# Fitting an antibody to a SWIM zinc finger protein

How can one binder satisfy a surface that mixes exposed backbone, hydrophobic side chains and charges of both signs? Each polar group it buries needs a partner to replace water, and each nonpolar group must fit the available space. This site poses that problem on a SWIM zinc finger family protein from Bacteroidota.

Target sequence, possibly a single domain: MSEEQTTQLAPDSSSLKAGKDLANDRKWLNYQSNARVLWGEVQGSGKDPYRTQIDLQNIAFKCSCPSRKFPCKHGLGLLFLVAKKNGEIPQVEAEPTWVSEWMNKRTEKIETKAKKEEA

Starting antibody Fv: VH: EVQLVESGGGLVKPGGSLRLSCAASGFSISRSTMHWVRQAPGKGLEWVSSILGSLGFTYYADSVKGRFTISRDNSGNSLFLQMNSLRVEDTAVYYCAREYVYYKKSGPRVNLFNWGQGTLVTVSS VL: QSVLTQTPSASGTPGQRVTISCSGSRSNIGRMAVYWFQQFPGAAPQLLIYRNNQRPSGVPARFSGSKSDTSASLAISGLRSEDEAHYYCAARESTKHRWVFGGGTKVTVL

Modelled complex:
């Protein structure tokens, strides 16, 4: 996935610019992926870092930031960081609980819908 | 039932090109991570390339980077491998493979890894 | 050659236990899940073990996987003639988005 593909996901030009500014290792406390999800914790303007995650199998974004944009700048920033590194980011099998909770609920919903469509 | 059917293999001279196809059924290719894995005659398995789920990030083995291109047609539910500047060492059976992770409500995460039957590519003078 | 090092062959008589080893590094087996694939002669590989020790539906319980540190092991208890095949370990790399495979182990049933 290129910077161009990530640019197409941005809801507006201000989100795009803010996302590109976040594509910097220094901004992220951590970020990792496995086969199904990409996640990270990023310092925002508040006291606690924001928790951002991206479903890699069925594209979707979740972030703990207060933004109502989808994707928010933090999700875009993480994707731009991955693109900047040519997709070469840390991988680990284990997920934080907050990632597994979101992903499991999403997977259940998707699988239920797929079974209805097959029936 | 999940099925993966490769085609497009054949005999080609060094420096030539081939385009491999993989027709998928029983699942949506756009939601899965798809792989090309090859096996030279009498040898082991070697990962070649991947295209990642919905985002479509692409990855290549160092030995094929710049020469091979992975792509897909989501509406046709098909995966492709464009192979250029072929070398004798590219001779192998090429497998299409699907990777997908799901969760059953009452069980642990399940990782699927489905393989096609393969298509033979022979690069020879 | 292969990034993961496997014993090249193993053999046993029916009913015996056969163990296959797979050695890697911190950046693959150490941090990432181990998979095992079974390949019968002339056939495509099939998933045998995922996430170190999990069996897909239809894989008999006599196949078991484990890992410790940067090494993994596949055990076949109660060996049967139908287990004669090549077995490959595999893992993702934590430092690069790629899969790495072992060189394969040929299991022979005597």
């Amino acid at each position: 996935m290129s910077e161009e593909q990530t640019t197409q996901l941005a809801p507006d030009s201000s989100s795009l610019k803010a996302g590109k500014d976040l594509a910097n290792d220094r901004k992220w406390l951590n970020y990792q992926s496995n086969a199904r999800v990409l996640w990270g914790e990023v310092q925002g303007s508040g006291k606690d870092p924001y928790r951002t995650q991206i479903d890699l199998q069925n594209i979707a974004f979740k972030c703990s930031c207060p933004s109502r944009k989808f994707p928010c700048k933090h999700g875009l920033g993480l994707l731009f960081l991955v693109a900047k590194k040519n997709g070469e980011i840390p991988q680990v099998e284990a997920e934080p609980t907050w990632v597994s909770e979101w992903m499991n609920k999403r997977t259940e919903k998707i699988e239920t819908k797929a079974k209805k469509e097959e029936a | 039932e999940v099925q993966l059917v490769e085609s497009g293999g054949g005999l080609v001279k060094p420096g030539g090109s081939l385009r491999l196809s993989c027709a998928a059924s029983g699942f949506s290719i756009s939601r899965s991570t798809m792989h090309w894995v090859r096996q030279a005659p009498g040898k082991g398995l070697e990962w070649v390339s991947s295209i990642l789920g919905s985002l479509g990030f692409t990855y290549y083995a160092d030995s094929v980077k710049g020469r091979f291109t992975i792509s897909r047609d989501n509406s046709g539910n098909s995966l492709f491998l464009q192979m250029n500047s072929l070398r004798v060492e590219d001779t192998a059976v090429y497998y299409c493979a699907r990777e997908y992770v799901y969760y059953k409500k009452s069980g642990p995460r399940v990782n699927l890894f489905n393989w096609g039957q393969g298509t033979l590519v022979t690069v020879s003078s | 050659q292969s990034v993961l090092t496997q014993t090249p062959s193993a053999s046993g008589t029916p009913g015996q236990r056969v163990t296959i080893s797979c050695s890697g590094s911190r950046s693959n087996i150490g941090r990432m899940a181990v998979y095992w694939f079974q390949q019968f002669p002339g056939a495509a590989p099939q998933l045998l073990i995922y996430r170190n020790n999990q069996r897909p539906s239809g894989v008999p319980a006599r196949f078991s996987g484990s890992k410790s540190d940067t090494s993994a092991s596949l055990a076949i208890s109660g060996l049967r003639s139908e287990d004669e095949a090549h077995y490959y370990c595999a893992a993702r790399e934590s430092t690069k988005h790629r899969w790495v495979f072992g060189g394969g182990t040929k299991v022979t049933v005597l």

The structures and binding outcomes here are all computed, not measured. H: and L: mark the antibody's heavy and light chains, each numbered sequentially, and unprefixed residues belong to the target. Each candidate is built from and compared with the reference, the best design so far.

## H:G53A

H:Gly53, in CDR-H2, only grazes Leu56. Is H:G53A predicted to retain less affinity than the reference?

No, it holds more and becomes the reference. The alanine packs against Gln57, H:Phe57 reaches Gly87, and H:Tyr59 reaches Glu88. The added methyl may fill a gap or steady the loop.

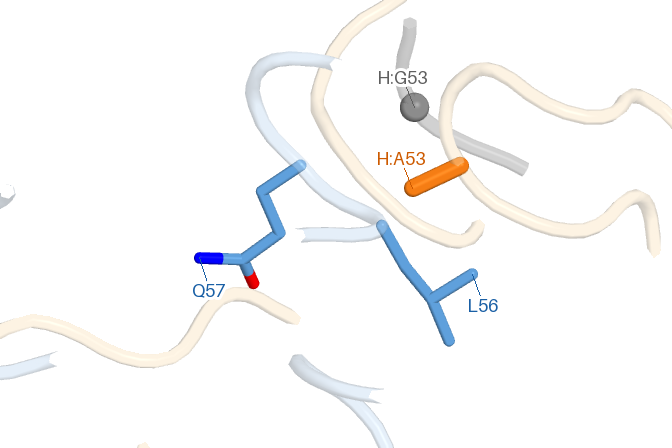
H:G53A near Leu56 and Gln57, with the old side chain gray, the new one orange and target residues blue. Here and below, any dashes link polar atoms that lie close in one sampled model; the text follows the consensus of the predictions, so the two can differ.

## L:H97N

L:His97, in CDR-L3, hydrogen-bonds with Gly87, Glu88 and Ile89 and rests against Gln91. True or false: L:H97N would boost predicted affinity.

False; it goes down. Asparagine gains a bond to Gln91 but misses Ile89, while L:Glu93 and L:Lys96 lose their backbone bonds to Gln91. Histidine's ring probably aligns the loops better.

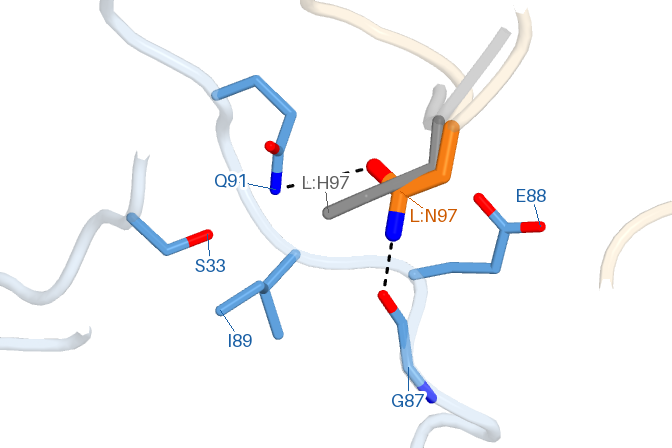
L:H97N with Gly87, Glu88, Ile89 and Gln91.

## H:R109E

H:Arg109, in CDR-H3, forms a salt bridge with Glu95 but lies against the like-charged Arg36. Could H:R109E boost binding?

No, predicted binding falls sharply. Glutamate forfeits the bridge and the packing, and now faces Glu95's negative charge. Pairing with the acidic loop apparently matters more than escaping Arg36.

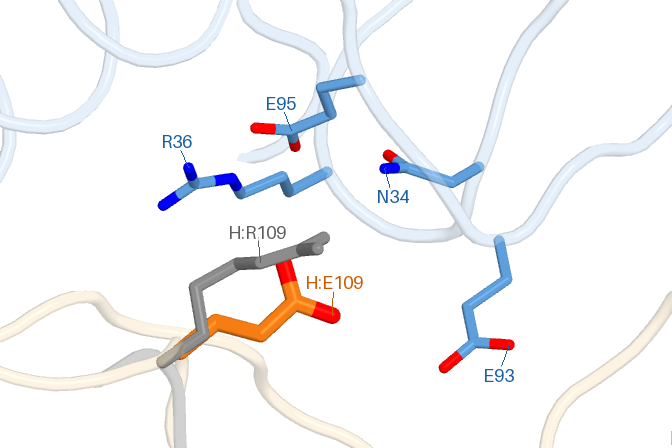
H:R109E among Arg36, Glu93 and Glu95.

## H:N111T

H:Asn111, in CDR-H3, brushes Glu93. How does H:N111T look for binding?

Poor; predicted binding deteriorates. Threonine makes no lasting target contact, and L:Lys96 loses its bond to Gln91, though L:His97 gains one. Asparagine's amide may reach toward Glu93 more easily.

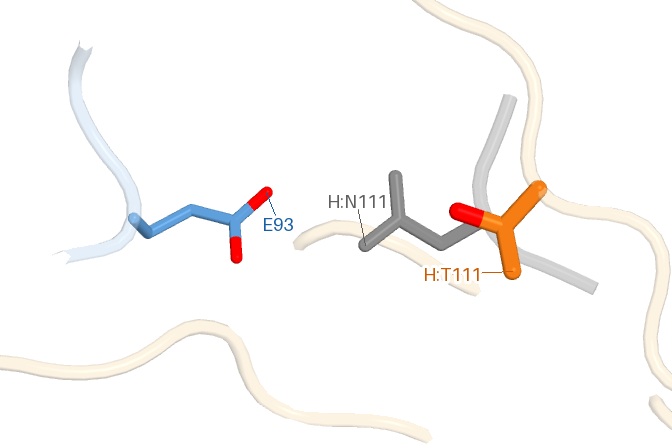
H:N111T beside Glu93.

## H:G56I + H:Y100T

H:Gly56, in CDR-H2, skims Met1, and H:Tyr100, in CDR-H3, packs against Gln57. Does this pair weaken or strengthen predicted binding?

It weakens it greatly, leaving no reliable bound structure. Isoleucine may strain a turn that needs glycine, or threonine may leave Gln57 uncovered, but their effects cannot be separated.

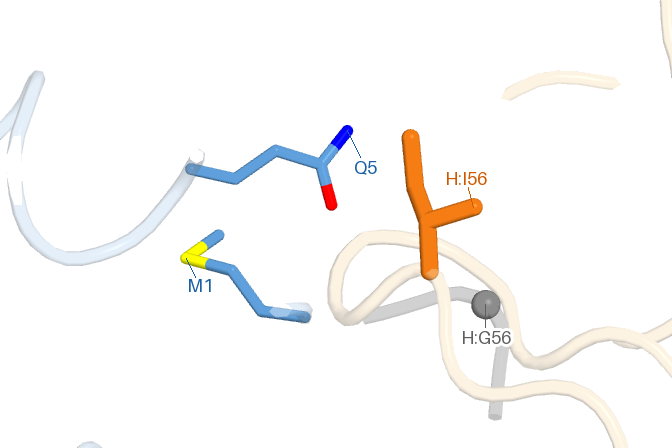
H:G56I near Met1 and Gln5.

## H:K105L

H:Lys105, in CDR-H3, lies against Glu108 on a target helix. Would swapping the reference for H:K105L improve our hit?

No, the prediction is a large setback. Leucine still touches Glu108, so contacts alone do not explain it. Losing a positive charge beside an acidic helix is a plausible cause.

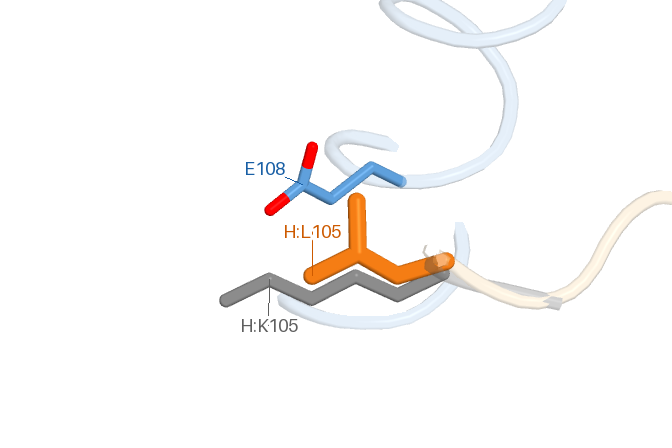
H:K105L beside Glu108.

## L:R92D

L:Arg92, in CDR-L3, hydrogen-bonds to Gln91. Is L:R92D expected to retain less affinity than the reference?

Yes, far less, and its placement on the target becomes uncertain. Aspartate's negative charge probably sits badly near a loop carrying Glu88, Glu93 and Glu95.

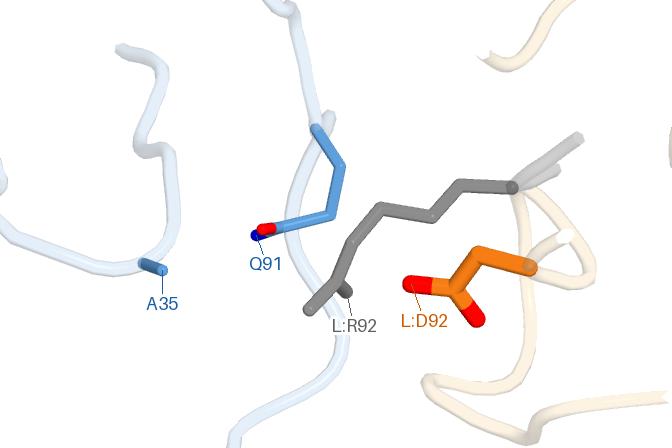
L:R92D near Ala35 and Gln91.

## H:V101Y

H:Val101, in CDR-H3, packs against Arg36, and its backbone bonds to Gln57. True or false: H:V101Y would raise modelled affinity.

False; it drops. Tyrosine keeps these contacts and adds Ala35, but H:Tyr59 slips off Glu88. The bulky ring may shift the binder at a cost elsewhere.

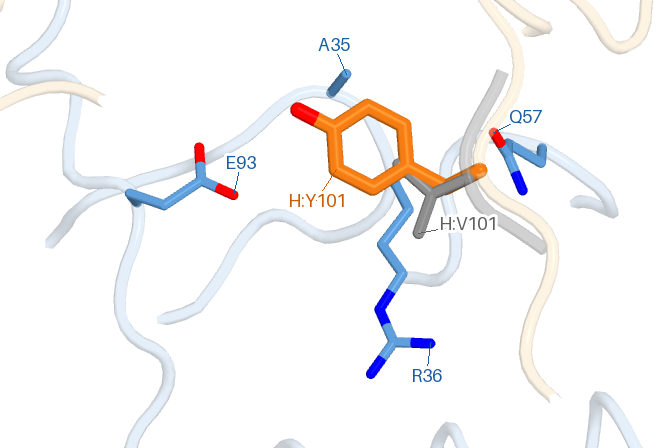
H:V101Y with Ala35, Arg36 and Gln57.

## H:L112D

H:Leu112, in CDR-H3, has no persistent contact with the target. Could H:L112D boost binding?

Yes, predicted binding improves, and this candidate becomes the reference. Aspartate makes no steady contact either, so the interface offers no explanation. It may influence the shape of CDR-H3.

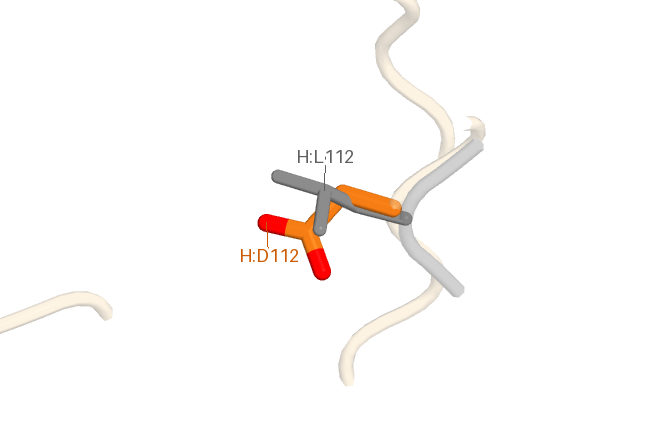
H:L112D, with no target residue close enough to show.

## H:N111K

H:Asn111 still touches Glu93 only lightly. How does H:N111K look for binding?

Very poor; predicted binding collapses, with no dependable binding mode. Opposite charges alone are evidently not enough. Since threonine also loses ground, this position probably needs asparagine's particular size and shape.

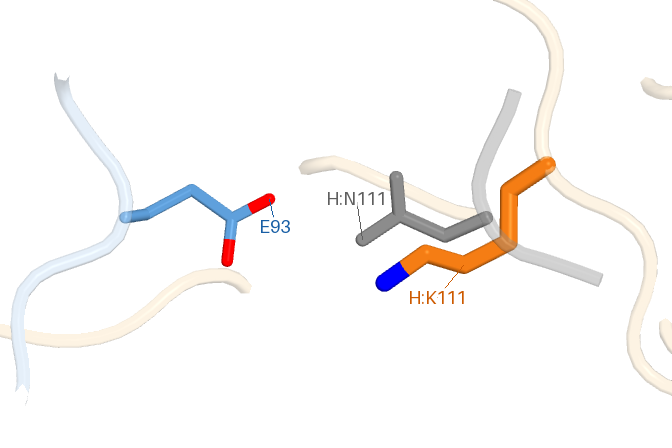
H:N111K beside Glu93.

## H:Y103L

H:Tyr103, in CDR-H3, lies along the helix at Asn104, Thr107 and Glu108. Does H:Y103L weaken or strengthen predicted binding?

It strengthens it, giving a new reference. Leucine keeps Asn104 and Thr107, and its backbone bonds to Glu111. L:Arg31 also gains a backbone bond with Glu93. The smaller side chain may let the binder settle closer.

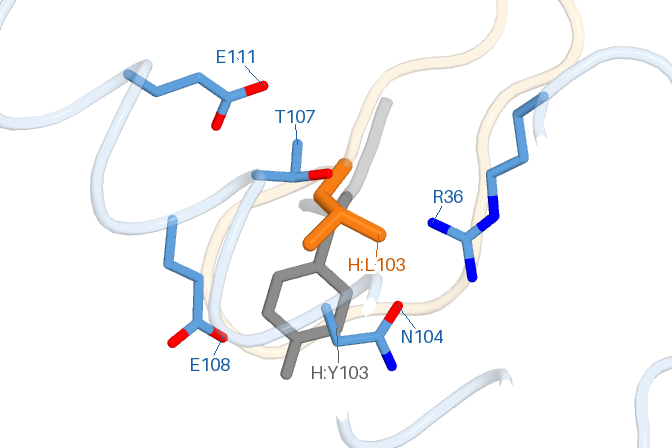
H:Y103L with Asn104, Thr107, Glu108 and Glu111.

## H:S54D + H:Y59F

In CDR-H2, H:Ser54 bonds to the Leu56 backbone and touches Ile59, while H:Tyr59 bonds to the Gly87 backbone and packs against Gly87 and Glu88. Would adopting this pair improve our hit?

No, it is a major predicted setback. Aspartate bonds to the Ile59 backbone instead, phenylalanine keeps only the packing, and H:Leu55 loses its Met1 backbone bond and Leu56 contact. Either missing hydroxyl could be responsible, as could the added charge.

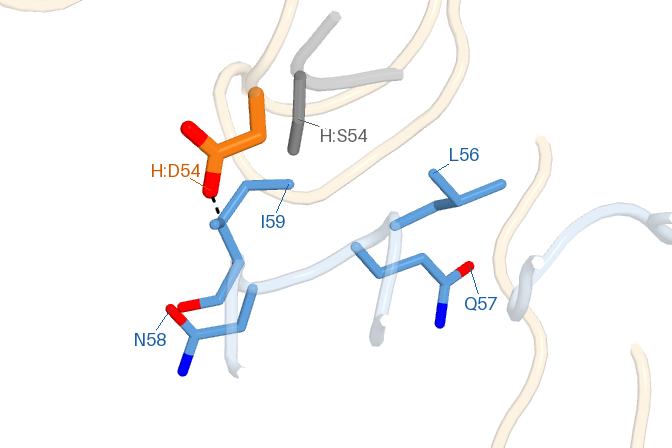
H:S54D beside Leu56, Gln57, Asn58 and Ile59.

## L:A33V

L:Ala33, in CDR-L1, rests against Glu93. Is L:A33V predicted to retain less affinity than the reference?

No, it retains about the same, and the reference stays. Valine also touches Glu93, but a hydrogen bond that H:Asn111 now makes to that glutamate is lost. Extra bulk seems to bring no net benefit.

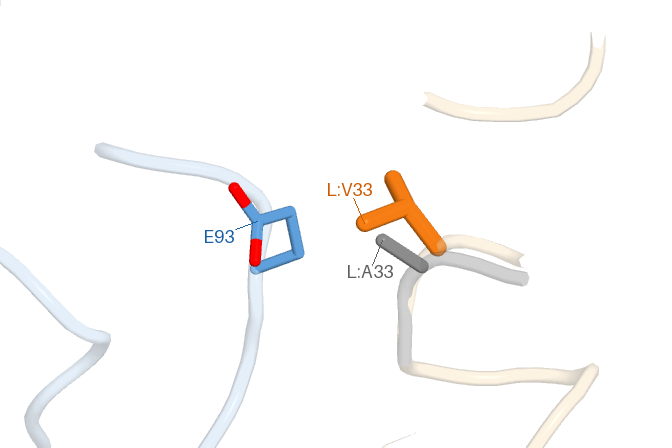
L:A33V beside Glu93.

## L:A33G + L:R92K

L:Ala33 touches Glu93, and L:Arg92 bonds to Gln91. True or false: this pair would boost computed affinity.

True, it goes up, and both mutations enter the reference. Glycine makes no steady contact, lysine only grazes Ala35 and Gln91, and H:Ala53 leaves Gln57. However, L:His97 gains a bond to Glu88 and packing against Ile89. Smaller side chains may let the light chain seat better, though neither mutation can be credited alone.

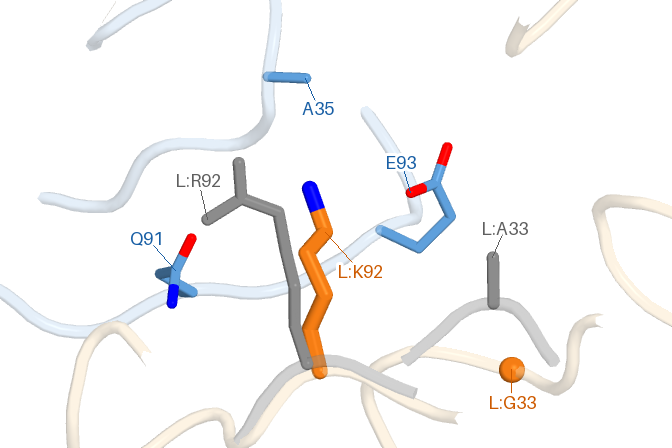
L:A33G + L:R92K near Ala35, Gln91 and Glu93.

## H:L55Y

H:Leu55, in CDR-H2, nestles among Met1, Leu56, Ile59 and Leu79 and shares a backbone bond with Met1. Could H:L55Y boost binding?

No, predicted binding drops steeply, and no convincing complex emerges. Tyrosine is probably too long for this hydrophobic pocket, and its hydroxyl may find no partner.

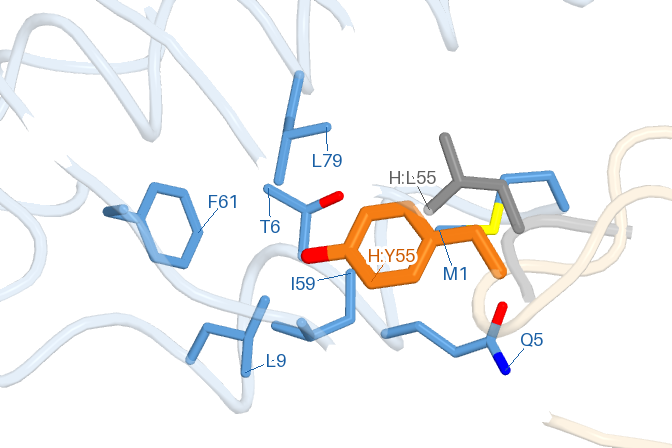
H:L55Y with Met1, Ile59, Leu79 and their neighbors.

## L:K92N

L:Lys92 makes only glancing contact with Ala35 and Gln91. How does L:K92N look for binding?

Unremarkable, with predicted binding about level, so lysine stays. Asparagine bonds to Gln91, but H:Glu99 loses its packing on Ala35 and L:His97 on Ile89. Positive charge thus appears optional here, although aspartate fares badly.

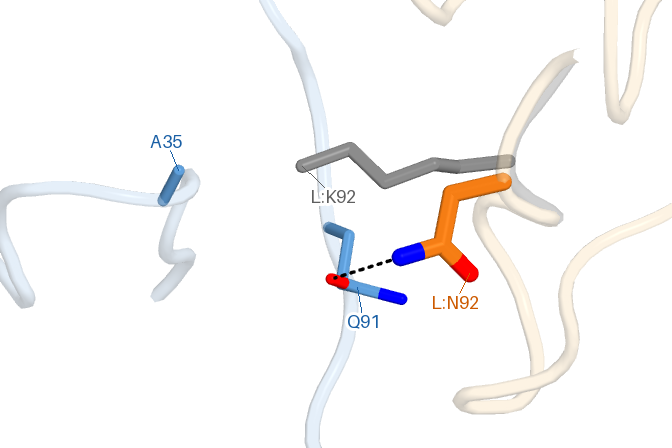
L:K92N near Ala35 and Gln91.

## The resulting design

The best design carries H:G53A + H:Y103L + H:L112D + L:A33G + L:R92K. It is predicted to bind far better than the start, with a confidently modelled interface.

Its sequence: VH: EVQLVESGGGLVKPGGSLRLSCAASGFSISRSTMHWVRQAPGKGLEWVSSILASLGFTYYADSVKGRFTISRDNSGNSLFLQMNSLRVEDTAVYYCAREYVYLKKSGPRVNDFNWGQGTLVTVSS VL: QSVLTQTPSASGTPGQRVTISCSGSRSNIGRMGVYWFQQFPGAAPQLLIYRNNQRPSGVPARFSGSKSDTSASLAISGLRSEDEAHYYCAAKESTKHRWVFGGGTKVTVL

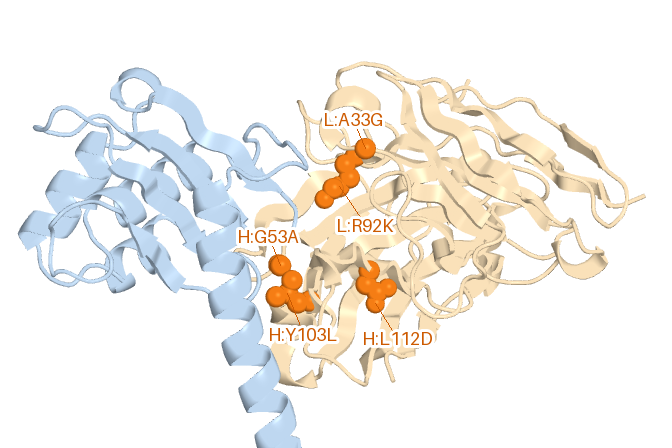
The final complex, with the target pale blue, the binder pale orange and side chains that differ from the start as orange spheres.

## What does this target want from a binder?

At the hydrophobic pocket around Leu56, Ile59 and Leu79, the predictions favor leucine over tyrosine at H:55, with alanine nearby at H:53. The flanking H:Ser54 and H:Tyr59 offer hydroxyls to the target's backbone, though they are only tested together.

Along the loop from Gly87 to Glu95, the predictions favor well-placed hydrogen-bond donors: histidine at L:97, asparagine at H:111 and, for its salt bridges, arginine at H:109. Lysine or asparagine serves at L:92, and L:33 can be as small as glycine alongside L:Lys92.

Elsewhere in CDR-H3, they favor valine at H:101 against Arg36, leucine at H:103 against the helix, and lysine at H:105 near Glu108. Aspartate is preferred at H:112, outside the contact surface.

The models argue against acids at H:109 or L:92, lysine or threonine at H:111, and tyrosine where a compact aliphatic side chain already fits.